Mutating a nanobody against a Klebsiella oxytoca NUMOD4 domain-containing protein

Target, the NUMOD4 domain-containing protein from Klebsiella oxytoca: MTDEIWLEIEGFEGRYEISNFGRVRSVGRFVNMMRRNGIIGKKWKKEKILKTHTWGAPYPGIVLLSDDMKRHRKAIHQLVAKAFLPNPMGYLIVDHIDSNSHNARVDNLRWCTAGQNIEFAYQSGNRKLGKEHHFAKLPRNESGFCQKE

Starting nanobody, numbered sequentially along the chain: EVQLVESGGGLVQPGGSLRLSCAASGVTFSNGPTGWFRQAPGKGREFVATHKDIGYGVRTNYADSVKGRFTISRDNAGNSVYLQMNSLRAEDTAVYYCLFFQYDPSNPGKVYSYWGQGTQVTVSS

A model of the two together, with the target as the first chain:
């Protein structure tokens, strides 16, 4: 088993990190605070492991605050895959290899196309798909990471 | 077998410079993130710098404590990673470890991570 390794989350550098185990933490940092005299001071904000939530989705997620204080809902498995797994083909879907959508460890994730994701779900028994779905013509890319085994 | 050999550590005075090297052998794929971490006595291992290929370029990231002073780089073959450390301070004293991730694109879910044995950096008068 590898050690837990924390990498920065794109767009949230200096604020949040994602681990290869699927955990998110706020980075220890100084933050501005208003003092009584109106002068802006600094306070140390301690590093903290953040709680994830499902909110009715089949996989865990989290809300991250960007520098402009906007709230961004993120799927944990997407954060892990973006930080740790190369994606030169620009695939948009992250599949759970063991079909357990709560297991966002990097060794359980792969980038894939929508067609491949549907096929993997059928093979694992998570979803019953007709063979008509299997006959749909999709462009095949022999260099993608999420290819048939 | 993958082996990582770190070098370039040593004793240096405050304000000095060191260049750490990490040579990887037995690496089949050089397509995952690499980086440097450090561990001071009595503390956990902390992030220093990363270098990763994001598919259309290279991205480097640094801990706030080292930004502007440290620079990570990787050779063209991707088998060696470097950390140029300038303007060193006493608080940079630690054992420095390199990290390689290796991802096999023909075998999804096979992600390997490797640590070096560490090299000591001591910043002292």

All structures and binding effects described here are computed predictions, not laboratory measurements.

1. After Tyr56→Phe + Tyr103→Leu + Ser113→Arg, the binder is expected to bind more loosely. The mutations remove a hydroxyl from CDR2, and in CDR3 they remove an aromatic ring and add a positive charge. Neither the starting design nor the mutant can be placed reliably on the target, so no contact explains the decline. The starting design remains the parent.

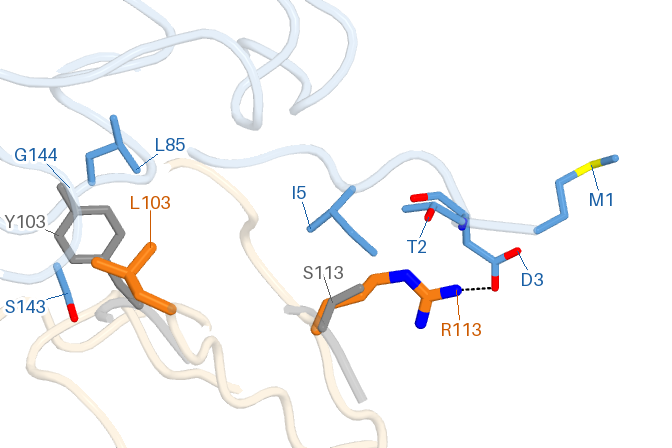
Tyr103→Leu and Ser113→Arg near target Met1, Ile5, Leu85 and Gly144, with old side chains gray, new ones orange and target residues blue. Only one of the repeated predictions is pictured each time, with dashes for its possible hydrogen bonds; the text goes by what most predictions agree on, which may be fewer bonds.

2. Engagement of the target by the Lys52→Phe + Leu99→Val + Pro105→Val mutant is predicted to wane. CDR2 trades a charge for an aromatic ring, while CDR3 gains two branched valines and loses a rigid proline. The binding mode stays unresolved, leaving the cause unknown, and the parent is kept.

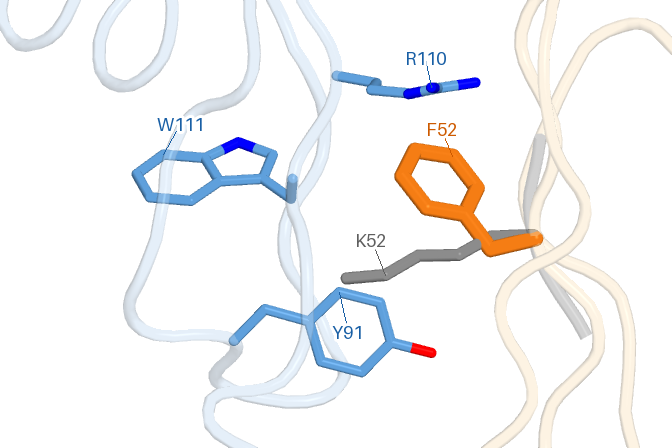
Lys52→Phe near target Tyr91, Arg110 and Trp111, with the parent overlaid on the mutant's pose.

3. Bearing Arg59→Lys, the binder is predicted to bind the target more strongly. This CDR2 mutation keeps the positive charge but replaces a broad guanidinium group with a compact amine. The binder now settles into a defined position, although Lys59 makes no consistent target contact that would explain the gain. This mutant becomes the parent.

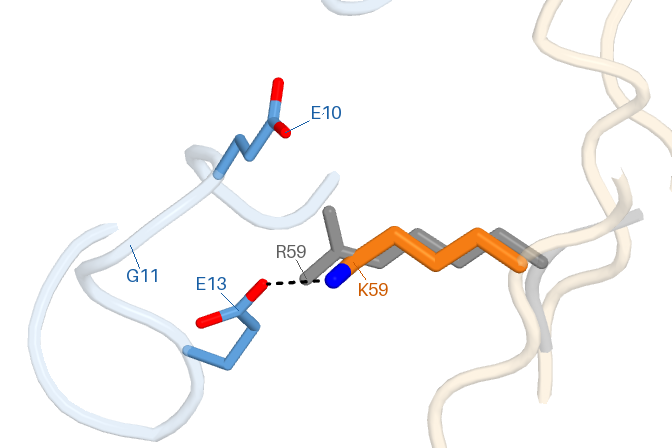
Arg59→Lys near target Glu10, Gly11 and Glu13.

4. Introducing Gly55→Ala + Lys59→Arg + Tyr103→Arg sharply lowers predicted affinity. In the parent, Gly55 in CDR2 grazes target Pro88. Tyr103 in CDR3 lies against target Leu85, Pro86, Gly144 and Phe145 and hydrogen-bonds to the Gly144 backbone. The mutant has no dependable placement. Arginine may suit that largely nonpolar patch poorly, but undoing the previous gain at position 59 could matter as much. The parent stays.

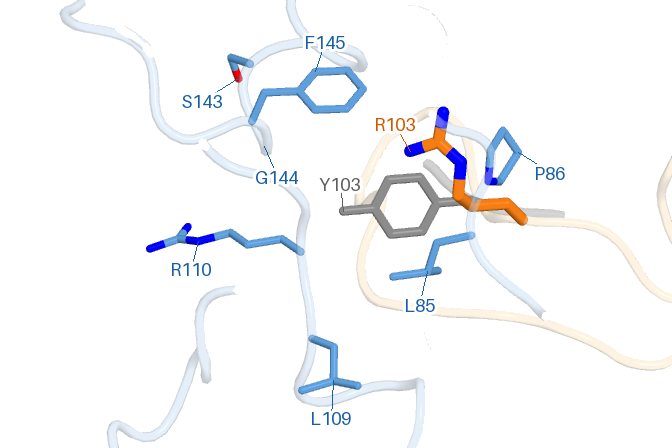
Tyr103→Arg near target Leu85, Pro86, Gly144 and Phe145.

5. After Asp104→Val + Ser106→Lys + Gly109→Ser, the binder is expected to bind far more loosely. These CDR3 residues are peripheral in the parent: Asp104 has no regular partner, Ser106 brushes target Glu142 and Ser143, and Gly109 skims target Ile97 and Asp107. Such light contacts hardly explain why the mutant no longer docks reliably, so a change in loop shape is a possible cause. None of the mutations is kept.

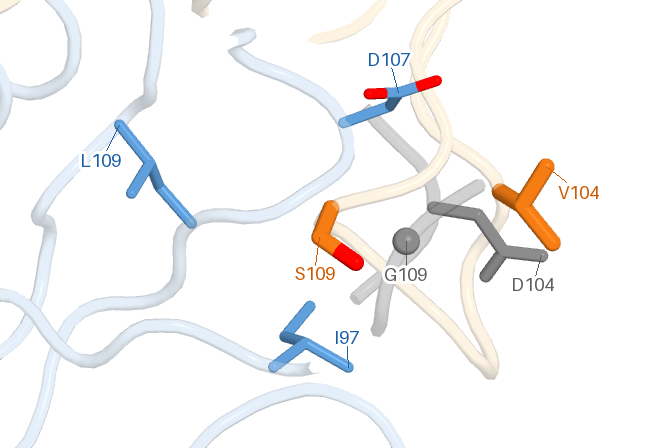
Gly109→Ser and Asp104→Val with target Ile97, Asp107 and Leu109.

6. Predicted engagement of the target by the Pro33→Leu + Ile54→Glu + Val111→Ile mutant intensifies greatly. In CDR3, the larger Ile111 keeps valine's contact with target Val106 and also reaches Met1, plausibly filling a hydrophobic gap. In CDR1, Pro33 rests on target Phe84, whereas Leu33 only brushes Leu7, Ala83, Phe84 and Pro86. In CDR2, Glu54 grazes target Asn87 and Pro88, where isoleucine has no lasting contact. Elsewhere, framework Phe37 and Phe47 settle against target Ile5 and Leu7, respectively, and binder Gly55 gains a backbone hydrogen bond with target Asn87. Binder Asn31 leaves target Pro86, and binder Thr50 loses its hydrogen bond to target Glu8. The interface appears to reseat, with no single mutation identifiable as the cause. All three pass into the new parent.

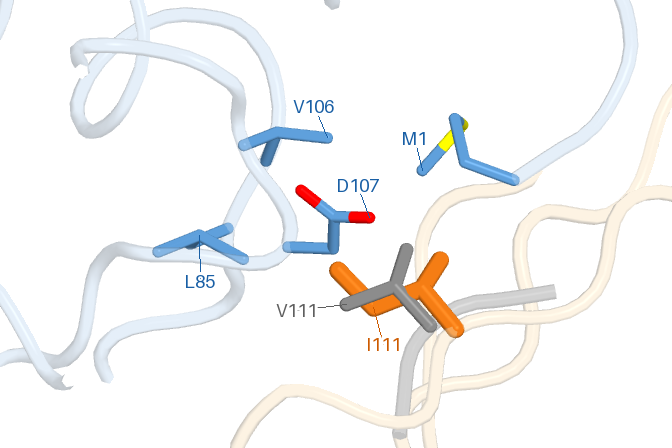
Val111→Ile near target Met1, Leu85, Val106 and Asp107.

7. Bearing Gly109→Asp, the binder is expected to bind less strongly. Position 109 still skims target Ile97 and Asp107, but binder Pro105 loses its backbone hydrogen bond to target Gly144, and binder Pro108 no longer rests there. Glycine's flexibility may help shape CDR3, and an acid beside target Asp107 could add repulsion. The parent keeps glycine.

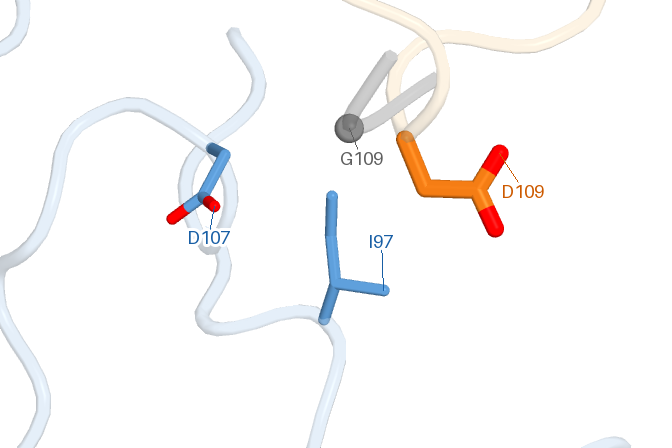
Gly109→Asp beside target Ile97 and Asp107.

8. Introducing Lys52→Arg + Asp53→His + Phe101→Gly greatly lowers modelled affinity. In the parent's CDR2, Lys52 hydrogen-bonds to the backbone of target Lys82 and Leu85, while Asp53 pairs backbone to backbone with target Asn87. Phe101 in CDR3 covers target Met1, Ile5 and Phe84. The mutant loses any clear binding mode. Stripping the side chain from that hydrophobic cluster is a plausible cause, but cannot be separated from the CDR2 mutations. The parent is retained.

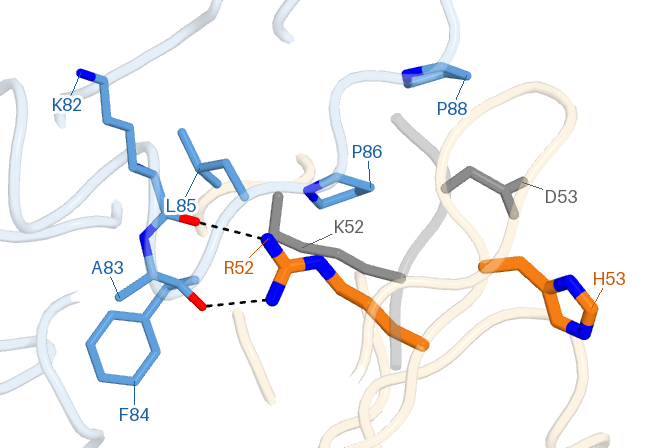
Lys52→Arg and Asp53→His near target Lys82, Leu85, Pro86 and Pro88.

9. After Phe101→Leu, the binder is predicted to bind more tightly. Leucine touches the same target residues, Met1, Ile5 and Phe84. Nearby, binder Tyr103 gains a hydrogen bond to the target's Phe84 backbone and leaves Phe145, while binder Pro105 and Pro108 release target Gly144. A smaller hydrophobe may let CDR3 fit this patch better, and the contacts near the target's C-terminus appear dispensable here. This mutant becomes the parent.

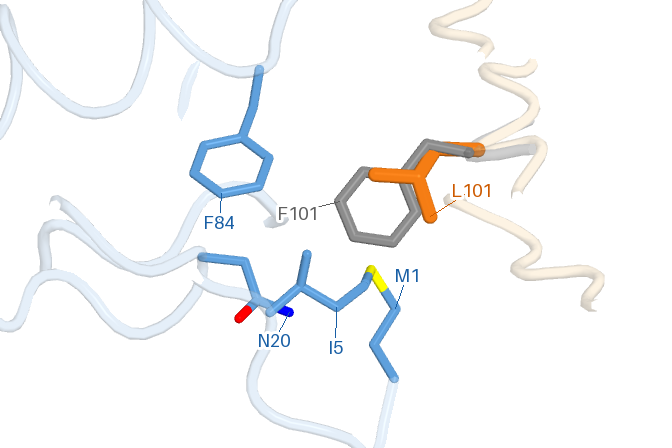
Phe101→Leu among target Met1, Ile5, Asn20 and Phe84.

10. Engagement of the target by the Tyr56→Leu mutant is computed to wane steeply. Tyr56 lies against target Met89 and makes a backbone hydrogen bond with Pro88. Leu56 instead meets target Pro86 and bonds to the Asn87 backbone, suggesting that CDR2 slips out of register. Binder Thr50 and Lys52 lose their packing against target Leu7 and Leu85, and binder Asp53 loses its bond to Asn87. Tyrosine stays.

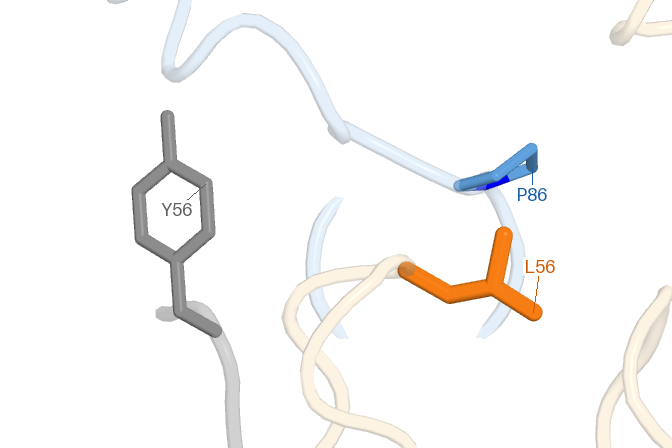
Tyr56→Leu beside target Pro86, with the parent overlaid on the mutant's pose.

11. Bearing Lys59→Asn, the binder is predicted to bind much less strongly. In the current parent, Lys59 forms a salt bridge with target Glu10, whereas the shorter, neutral asparagine finds no stable partner. Binder Tyr56 also loses target Pro88 and Met89, and framework Asp64 leaves target Gly14. The bridge may anchor CDR2, though arginine's earlier showing suggests that shape matters alongside charge. Lysine is retained.

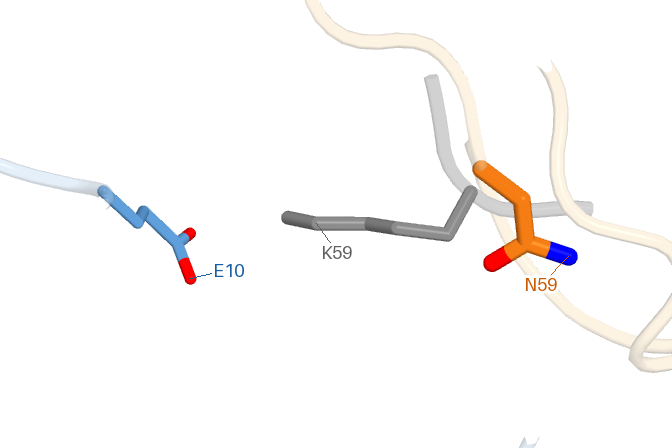
Lys59→Asn beside target Glu10.

12. Introducing Thr50→Val + Gly55→Gln + Tyr103→Phe lowers predicted affinity by a wide margin. In the parent, Thr50 touches target Leu7, Gly55 bonds to the target's Asn87 backbone, and Tyr103 bonds to its Phe84 backbone while covering Leu85 and Pro86. The mutant cannot be placed with confidence. Removing the tyrosine hydroxyl or crowding the loop at position 55 could be responsible, but none of the three mutations is tested alone. The parent stands.

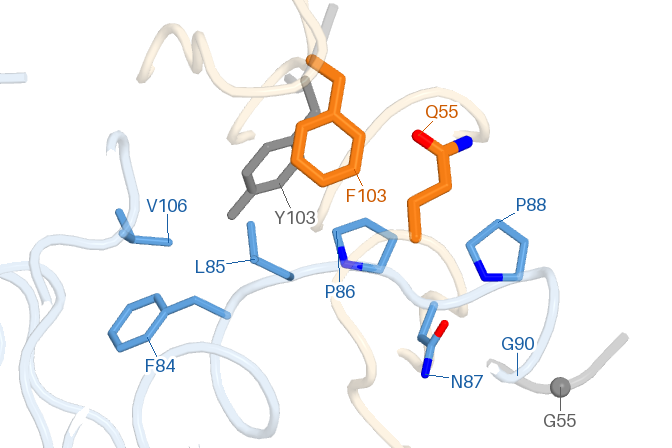
Tyr103→Phe and Gly55→Gln near target Phe84, Leu85, Pro86 and Asn87, with the mutant overlaid on the parent's pose.

13. After Tyr56→Phe, the binder is expected to bind about as before. Phenylalanine preserves both the backbone hydrogen bond with target Pro88 and the packing against Met89. Set beside the leucine result, this suggests that the aromatic ring, a good partner for methionine, matters while the hydroxyl adds little. With no clear gain, the parent keeps tyrosine.

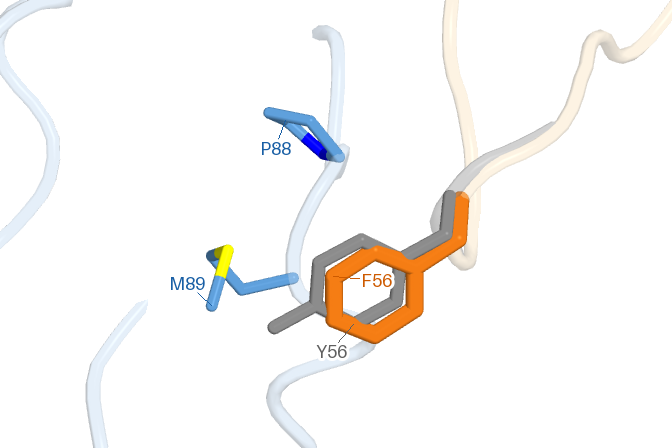
Tyr56→Phe beside target Pro88 and Met89.

14. Modelled engagement of the target by the Gly32→Thr + Glu54→Gly + Gly109→Arg mutant falls sharply. Thr32 in CDR1 and Arg109 in CDR3 press against target Pro86 and Ile97, respectively, which the glycines only graze. Position 54 keeps its light contacts. However, binder Phe37 loses target Ile5, and binder Phe47 and Thr50 lose target Leu7. Added bulk in the loops may tilt the framework off this hydrophobic patch. The parent is unchanged.

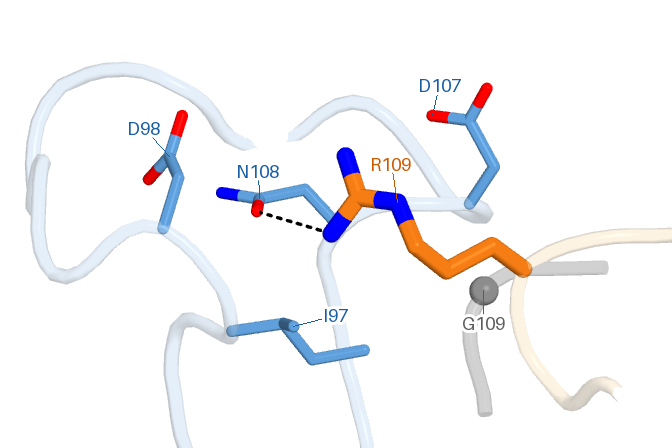
Gly109→Arg near target Ile97, Asp98, Asp107 and Asn108.

15. Bearing Gly55→Ala + Tyr56→Gly + Leu101→Phe, the binder is expected to bind less strongly. Ala55 keeps the backbone bond to target Asn87, but Gly56 gives up target Pro88 and Met89. Phe101 retains target Ile5 and Phe84 while exchanging Met1 for Asn20. Binder Ile111 also loses Met1, and Tyr103 loses its hydrogen bond to Phe84. The decline fits the earlier preferences at positions 56 and 101, without isolating either. The parent is kept.

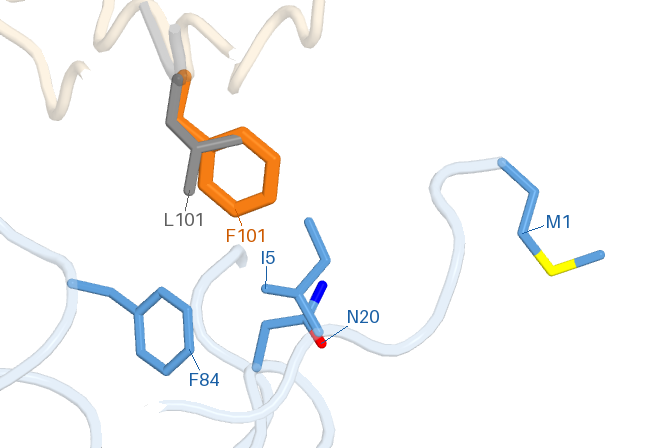
Leu101→Phe among target Met1, Ile5, Asn20 and Phe84.

The best design is mutant 9, which carries Pro33→Leu + Ile54→Glu + Arg59→Lys + Phe101→Leu + Val111→Ile. Its interface is confidently modelled, and it is predicted to bind far better than the starting nanobody.

Final sequence: EVQLVESGGGLVQPGGSLRLSCAASGVTFSNGLTGWFRQAPGKGREFVATHKDEGYGVKTNYADSVKGRFTISRDNAGNSVYLQMNSLRAEDTAVYYCLFLQYDPSNPGKIYSYWGQGTQVTVSS

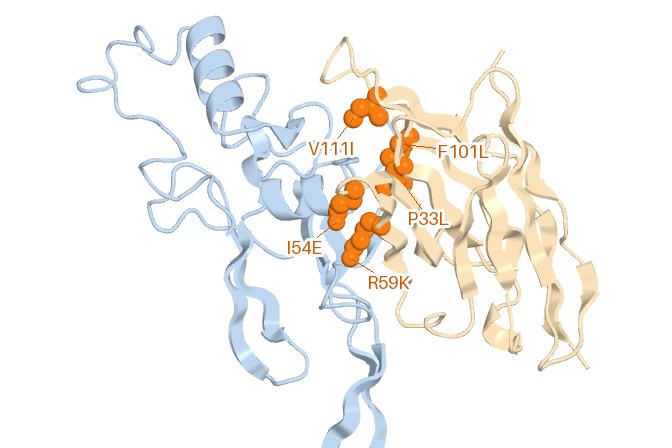
The final complex, with the target pale blue, the binder pale orange and side chains that differ from the start as orange spheres.

The predictions favor a binder that covers target Met1, Ile5, Leu7, Phe84 and Val106 with hydrophobic side chains. Framework Phe37, Phe47 and Trp115 share this work with loop residues Leu33, Leu99, Leu101 and Ile111, and leucine is preferred to phenylalanine at 101. Along the target's Lys82 to Met89 stretch, the favored design hydrogen-bonds to the backbone through Lys52, Asp53, Gly55, Tyr56 and Tyr103, with either tyrosine or phenylalanine suitable at 56. At the acidic edge, it pairs Lys59 with target Glu10 and framework Lys67 with target Glu13.

The predictions disfavor losing the ring at binder position 56, replacing Lys59 with asparagine or arginine, and putting aspartate at 109. Combinations that replace Tyr103 or Gly109, or strip the side chain from 101, also fare poorly, though the individual causes are less certain. New loop contacts appear to be a poor trade when they cost the framework its hold on target Ile5 and Leu7.